Researcher: What surface of the target, a cytidylate kinase, does this 91-residue minibinder cover?

The target sequence is: MTKHCNNFVITIDGPSASGKGSLAKKLANFLDFQYLDTGKIYRIIAAIFGISAQNNLKIDSNLEEKILSLLLEDSNTISYNNEDIGKVASILARHKHIRLALLPIQRKLIYLAKPGIILDGRDTSSVVFPDADFKIFITAQTSIRAQRRFKEMLHQKKQMYKKIHQQIIERDIRDTYREFSPLLQVKDALYINASYMTKEQVFLYIKEKIKTYL

The starting binder is: MEVEELDDGRRLVVRKGDREIVLAAGPSYVNIRLQKRQGELRREVIIDLEDALYAIDVLAKVLGPDYAEAIEEMRKFAKRAIKRAKEAEKQ

A model of the two together, with the target as the first chain:
């Protein structure tokens, strides 16, 4: 497969609480690259259309431009973080036809990003942009990830550590063993088991590995 | 269904149809992988050894009753791996 753009594209895939989001943002700052949370597009669709999008979503050029503008301006302009929007976005993302309809928009944003972009998700290297220049798969033992999640939720101690850990195990198994867009390491992805690495160690390791590609 | 135990009891391969489920036991963890025969892309979960039985229970629900024999073999493997790890700690 030949690459269709001149910018540099990095994918970071992995299970929840693996540290991929913080890694992606840190790497983007280091490289002066753009960052895309691939889940954000569903929040935008939920905000514009609500749940009705699940029945009929058509994207003309005017709507596409609006979505691209909102994706690029996310940090500053419109909050899509309210709980109701998040619930609708979750429902919309389950529909294959919605995911496929939004794929070209995600790819257009990737093509427009300069000098490069980092994609944060679960299927970015396998589905969203398989032609990425550098692919990272980061994982860790469920107990380590549960400990990180538990520490982050100190003011929300409504859940015991054991329940957080079981939820991580259940999510991992469902994401990994599902038929549609499973969580997987593609053959050419750099594999990182972060179980016994600090976030700084992971970052420095990736910096060394990516030097030969830049 | 085919079941093969490898690496001196540290690896279990369960084959059903074109699928393989591979359990690999380390000193403190179990790696559970799903692959197609002949090198399907890697799908894995890395679980603490003490939680391996719970994870296998969740996997049983996801895979369904057609995998009941496979799930039982995985439970036996996990129990042996846990016992082996406890014995190593006494030394």
């Amino acid at each position: 497969m030949t690459k269709h753009c001149n910018n540099f594209v990095i994918t970071i895939d992995g299970p929840s609480a693996s540290g991929k989001g913080s890694l992606a943002k840190k790497l983007a700052n280091f490289l002066d690259f753009q960052y895309l949370d691939t889940g954000k597009i569903y929040r935008i669709i939920a905000a514009i259309f609500g749940i009705s999008a699940q029945n009929n979503l058509k994207i003309d050029s005017n709507l596409e431009e609006k979505i691209l503008s909102l994706l690029l301006e996310d940090s500053n302009t419109i909050s899509y973080n309210n709980e109701d929007i998040g619930k609708v976005a979750s429902i919309l993302a389950r529909h294959k036809h919605i995911r496929l309809a939004l794929l070209p928009i995600q790819r257009k944003l990737i093509y427009l990003a300069k000098p490069g972009i980092i994609l944060d998700g679960r299927d970015t290297s396998s589905v969203v942009f398989p032609d990425a220049d550098f692919k990272i798969f980061i994982t860790a033992q469920t107990s380590i990830r549960a400990q990180r999640r538990f520490k982050e939720m100190l003011h929300q101690k409504k859940q015991m550590y054991k329940k957080i850990h079981q939820q991580i195990i259940e999510r991992d198994i469902r994401d990994t063993y599902r038929e549609f867009s499973p969580l997987l390491q593609v053959k050419d992805a750099l594999y990182i088991n972060a179980s016994y690495m600090t976030k700084e160690q992971v970052f420095l390791y990736i910096k060394e590995k990516i030097k030969t590609y830049l | 269904m085919e079941v093969e135990e490898l690496d001196d009891g540290r690896r279990l391969v369960v084959r059903k149809g074109d699928r393989e489920i591979v359990l690999a036991a380390g000193p403190s963890y179990v790696n559970i992988r799903l692959q197609k025969r002949q090198g399907e892309l890697r799908r894995e979960v890395i679980i603490d050894l003490e939680d391996a039985l719970y994870a296998i229970d969740v996997l049983a629900k996801v895979l369904g009753p057609d995998y009941a024999e496979a799930i039982e073999e995985m439970r036996k493997f996990a129990k042996r791996a846990i016992k082996r790890a406890k014995e190593a700690e006494k030394q």

Modeller: It covers a helix face bearing Ile169, Ile173 and Tyr177, plus loops around Gln141 and Leu184, mainly using its fifth strand and first helix. Here, residues numbered above 100 are the target's, and the rest are the binder's. All structures and effects on binding are computed, not measured.

Researcher: Ile46, in the fifth strand, rests against Gln141 and shares a backbone hydrogen bond with Thr142. Is the effect of I46E on affinity positive, negative, or null?

Modeller: Positive, by prediction, so the edit is kept. Glu46 only grazes those residues, and Arg42 and Glu44 lose hydrogen bonds, but Ile47 now meets Ile169 and Val62 meets Tyr177. The benefit may come from that hydrophobic packing.

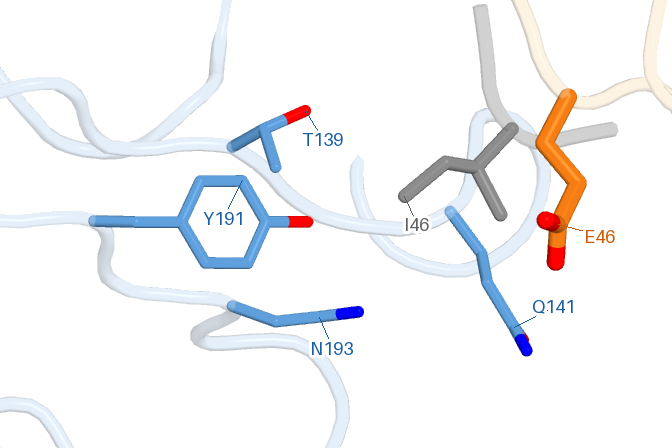
I46E, with the old side chain gray, the new one orange, and target Thr139, Gln141, Tyr191 and Asn193 blue. Only one of the repeated predictions is pictured each time, with dashes for its possible hydrogen bonds; a bond that most other predictions lack is treated as absent in the text.

Researcher: Tyr54, in the first helix, lies against Gln166 and Ile169. Which direction does affinity move with Y54N?

Modeller: Downward, in the prediction. Asn54 hydrogen bonds to Gln166, which apparently cannot replace the ring's packing.

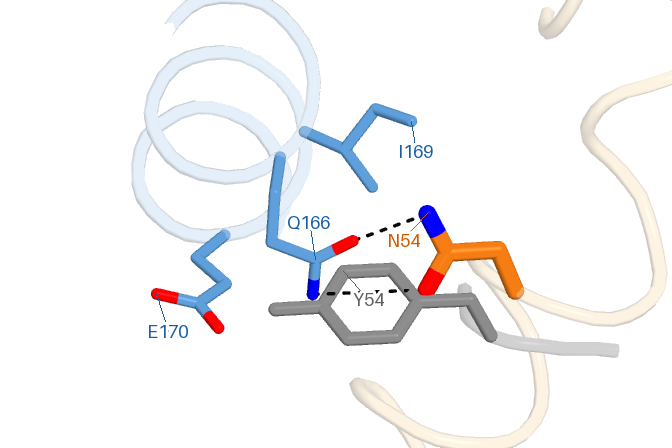
Y54N with target Gln166, Ile169 and Glu170.

Researcher: Does Y54S, replacing that same ring, impair binding?

Modeller: Yes, predicted binding is greatly impaired. Ser54 makes no lasting target contact, probably because it is too short.

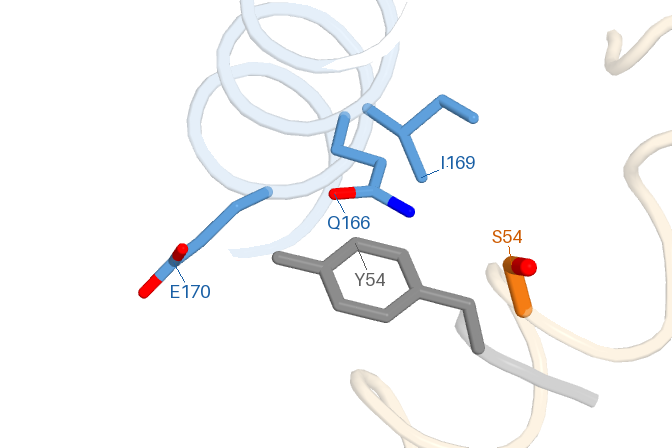
Y54S with target Gln166, Ile169 and Glu170.

Researcher: Leu59, in the same helix, touches Ile173 and Tyr177. In which direction does L59D push binding?

Modeller: Sharply downward, as modelled, and the mutant cannot be placed reliably. Burying a charge against this hydrophobic patch is probably costly.

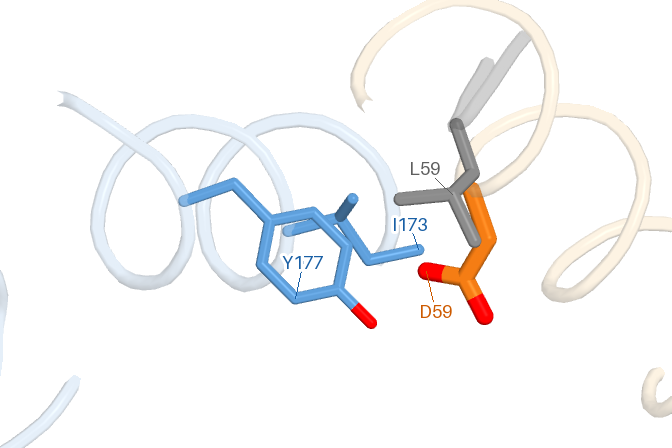
L59D with target Ile173 and Tyr177.

Researcher: Leu34, in the fourth strand, also touches Tyr177. Explain what L34Y does to binding.

Modeller: It leaves predicted binding about unchanged, so leucine stays. Tyr34 still meets Tyr177, and its extra bulk seems to add nothing.

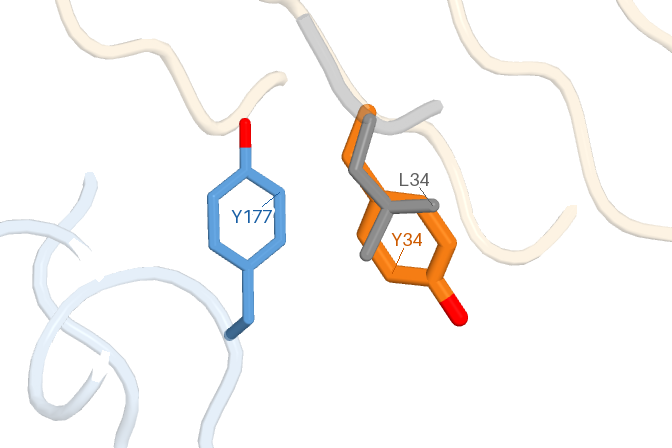
L34Y with target Tyr177.

Researcher: Ile47, in the fifth strand, sits against Ile169. Is I47Y tolerated without loss of affinity?

Modeller: Yes, and predicted affinity even improves, making I46E+I47Y the best design so far. Tyr47 keeps that contact while the binder shifts. Arg19 hydrogen bonds to the Tyr177 backbone, Ile21 meets Tyr177, and Leu34 reaches Thr176. These gains plausibly outweigh the hydrogen bonds that Ile32 and Arg43 lose.

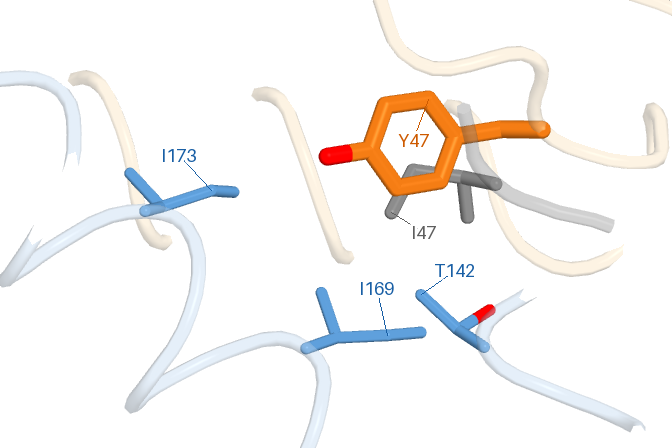
I47Y with target Thr142, Ile169 and Ile173.

Researcher: Glu40, in the fifth strand, pairs its backbone with that of Lys187. Is the effect of E40D positive, negative, or null?

Modeller: Strongly negative for predicted affinity, with no dependable bound arrangement. The charge is unchanged, but aspartate suits strands less well and may disturb the pairing.

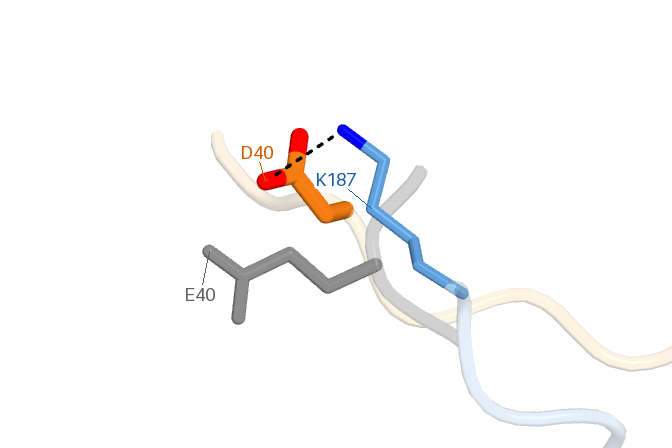
E40D with target Lys187.

Researcher: Ala55, in the first helix, just brushes Ile169 and Ile173. Which direction does affinity move with A55G?

Modeller: Far downward, by prediction, and the binder's placement becomes uncertain. Such light contacts hardly explain that, but glycine may loosen the helix.

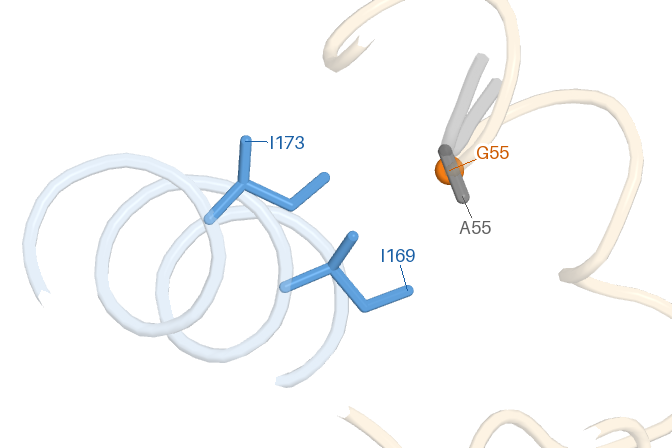
A55G with target Ile169 and Ile173.

Researcher: Leu34 now nestles against Thr176, Tyr177 and Leu184. Does L34I impair binding?

Modeller: Yes, modelled binding suffers badly, and no convincing complex emerges. Isoleucine branches next to the backbone and may fit poorly. Leucine and tyrosine branch farther out, though tyrosine's result predates the binder's shift.

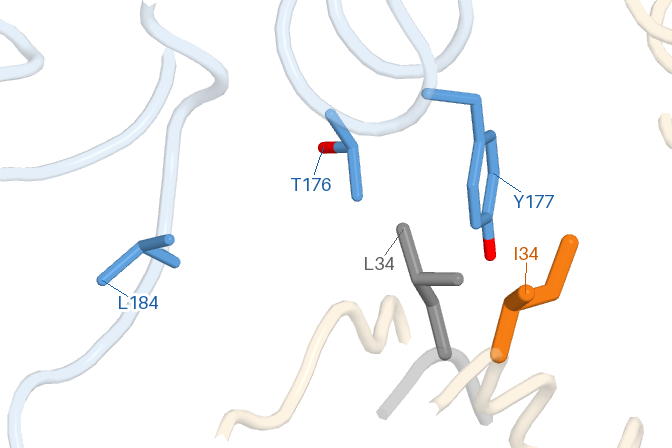
L34I with target Thr176, Tyr177 and Leu184.

Researcher: Gly39, in a loop, makes glancing contact with Lys187. In which direction does G39D push binding?

Modeller: Steeply downward, as computed. Asp39 finds no stable partner, and the binder moves. Arg43 and Tyr54 gain contacts, but those that came with I47Y disappear. The loop may need glycine's backbone freedom.

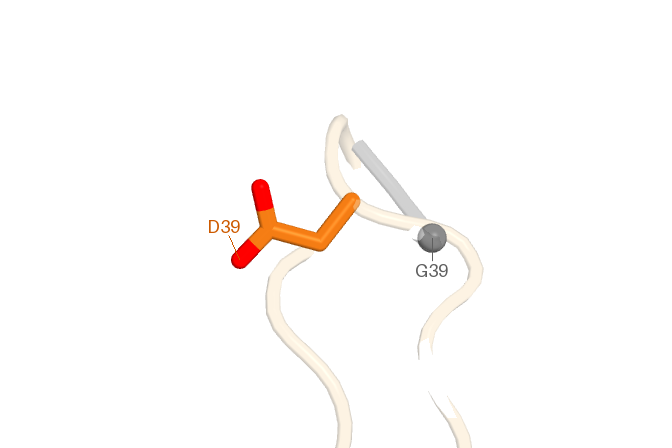
G39D, with no target residue close enough to draw.

Researcher: Leu41, in the fifth strand, lies against Leu184 and Val186. Explain what L41Y does to binding.

Modeller: It severely impairs predicted binding, leaving no trustworthy placement. The ring is perhaps too bulky to fit against this target loop.

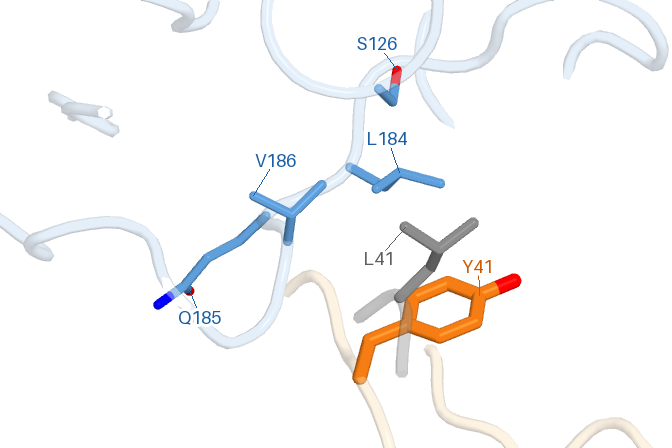
L41Y with target Ser126, Leu184, Gln185 and Val186.

Researcher: Back to Tyr54, against Gln166 and Ile169. Is Y54I tolerated without loss of affinity?

Modeller: No, much of the predicted affinity is lost, and the complex is poorly defined. Taken with asparagine and serine, this suggests that neither polarity nor hydrophobicity replaces tyrosine's reach and flat surface.

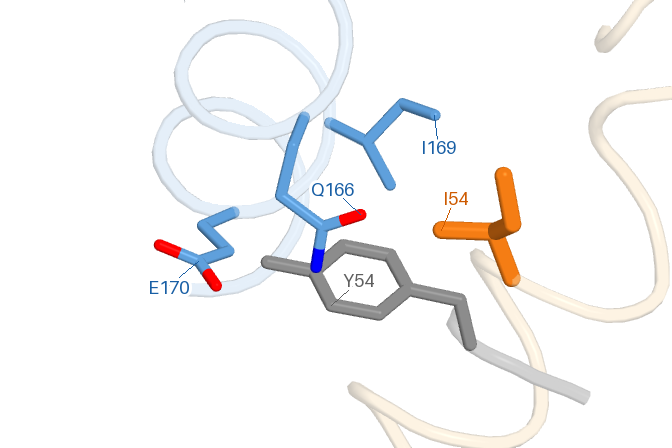
Y54I with target Gln166, Ile169 and Glu170.

Researcher: Tyr47 rests on Ile169. Is the effect of Y47H on affinity positive, negative, or null?

Modeller: Negative, in the prediction. His47 still touches Ile169, but the binder shifts, regaining older hydrogen bonds through Ile32 and Arg43 while losing the contacts that I47Y brings. The smaller ring may not hold the newer arrangement.

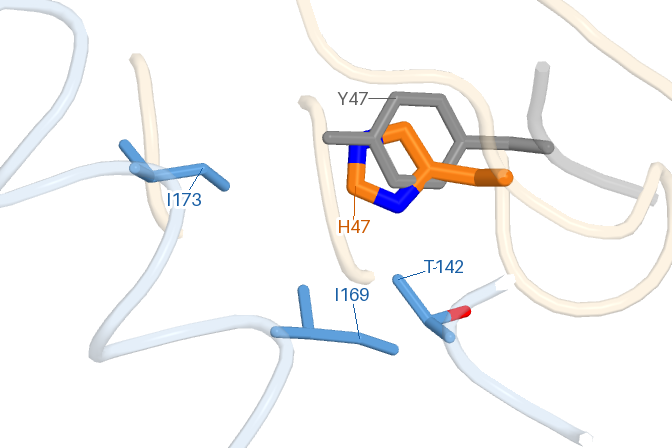
Y47H with target Thr142, Ile169 and Ile173.

Researcher: Which direction does affinity move with Y47F, which removes only that tyrosine's hydroxyl?

Modeller: Far downward, as modelled. Phe47 touches Thr142 and Ile173 as well as Ile169, yet the binder moves and the same Arg19, Ile21 and Leu34 contacts vanish. The hydroxyl seems to help set the binder's position, although no hydrogen bond from it is evident to explain how.

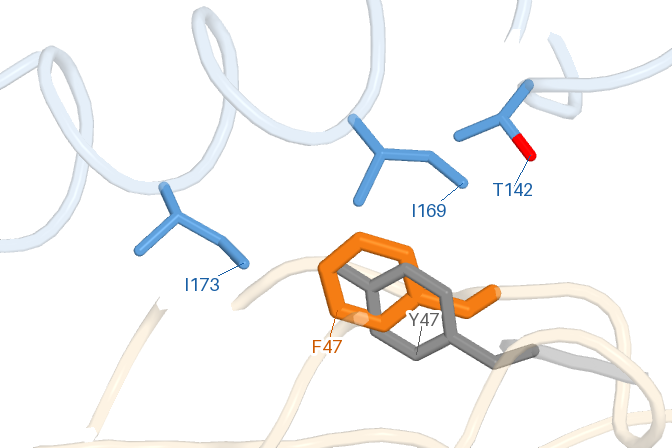
Y47F with target Thr142, Ile169 and Ile173.

Researcher: Leu59 still touches Ile173 and Tyr177. Does L59V impair binding?

Modeller: Yes, predicted binding falls heavily, with no reliable fit. Valine is hydrophobic but shorter and less suited to helices. Together with aspartate, it suggests that shape matters here alongside hydrophobicity.

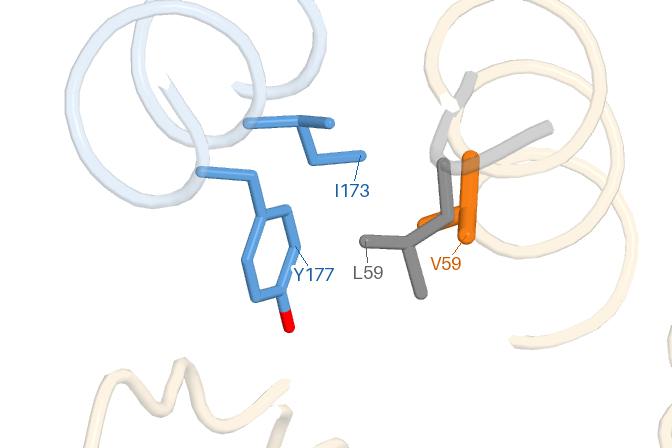
L59V with target Ile173 and Tyr177.

Researcher: Glu40 has that backbone hydrogen bond with Lys187. In which direction does E40P push binding?

Modeller: Strongly downward, by prediction, and the binder finds no convincing position. Proline lacks a backbone amide hydrogen and distorts strands, so this too may reflect disrupted pairing.

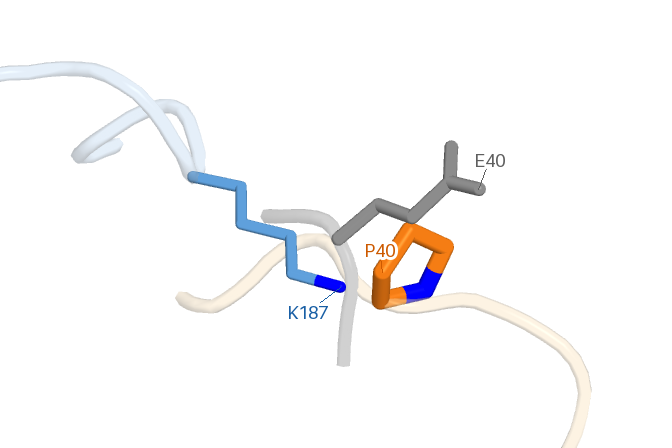
E40P with target Lys187.

Researcher: Asp51, in the loop before the first helix, lies against Ile169. Explain what D51V does to binding.

Modeller: It enhances predicted binding, and the edit is kept. Val51 meets both His165 and Ile169, while Tyr54 touches and hydrogen bonds to Glu170, though Arg43 loses contact with Leu183. A nonpolar side chain probably suits Ile169 better than a carboxylate does.

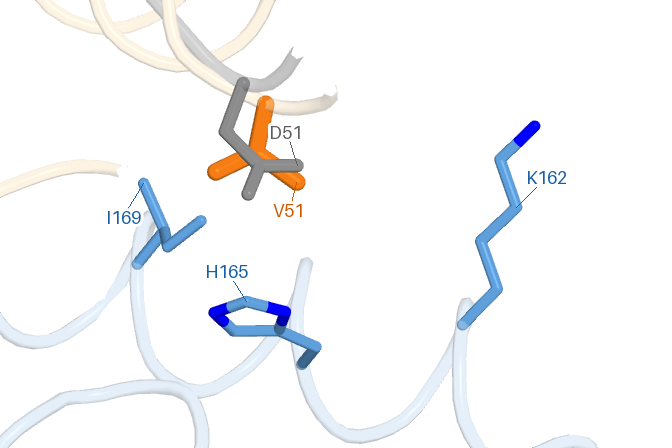
D51V with target Lys162, His165 and Ile169.

Researcher: Which design is best overall?

Modeller: I46E+I47Y+D51V, which is predicted to bind far better than the start and has a confidently modelled interface.

Its sequence is: MEVEELDDGRRLVVRKGDREIVLAAGPSYVNIRLQKRQGELRREVEYDLEVALYAIDVLAKVLGPDYAEAIEEMRKFAKRAIKRAKEAEKQ

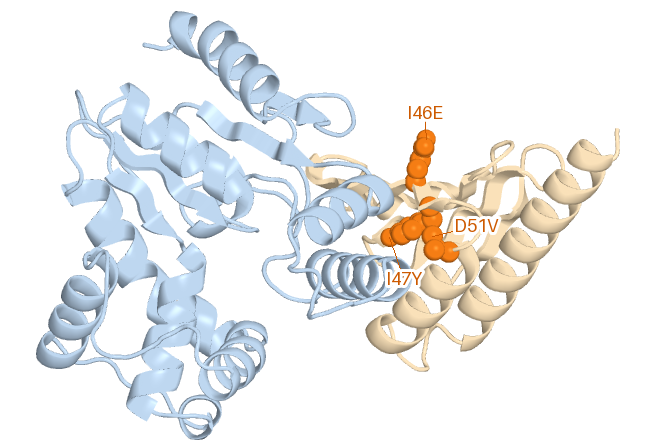
The final complex, with the target pale blue, the binder pale orange and the side chains that differ from the start as orange spheres.

Researcher: What does this target want from a binder?

Modeller: The predictions favor hydrophobic cover along its helix. Tyr47, Val51 and Tyr54 surround Ile169, while Val58, Leu59 and Val62 cover Ile173. Ile21, Leu34, Leu59, Val62 and Leu63 gather around Tyr177. Alongside, Leu41 meets Leu184 and Val186, the backbones of Glu40 and Arg42 pair with Lys187 and Gln185, and Arg43 forms a salt bridge with Asp172.

They prefer tyrosine at binder positions 47 and 54, valine at 51, leucine at 41 and 59, and glutamate at 40 and 46, the latter apparently acting indirectly. Position 34 suits leucine, with tyrosine tolerated in the earlier arrangement. They disfavor charge at 59, branching next to the backbone at 34, 54 or 59, small polar residues at 54, a bulky ring at 41, poor strand formers at 40, aspartate at 39 and glycine at 55. Even conservative swaps such as Y47F, L34I and E40D cost much of the predicted binding.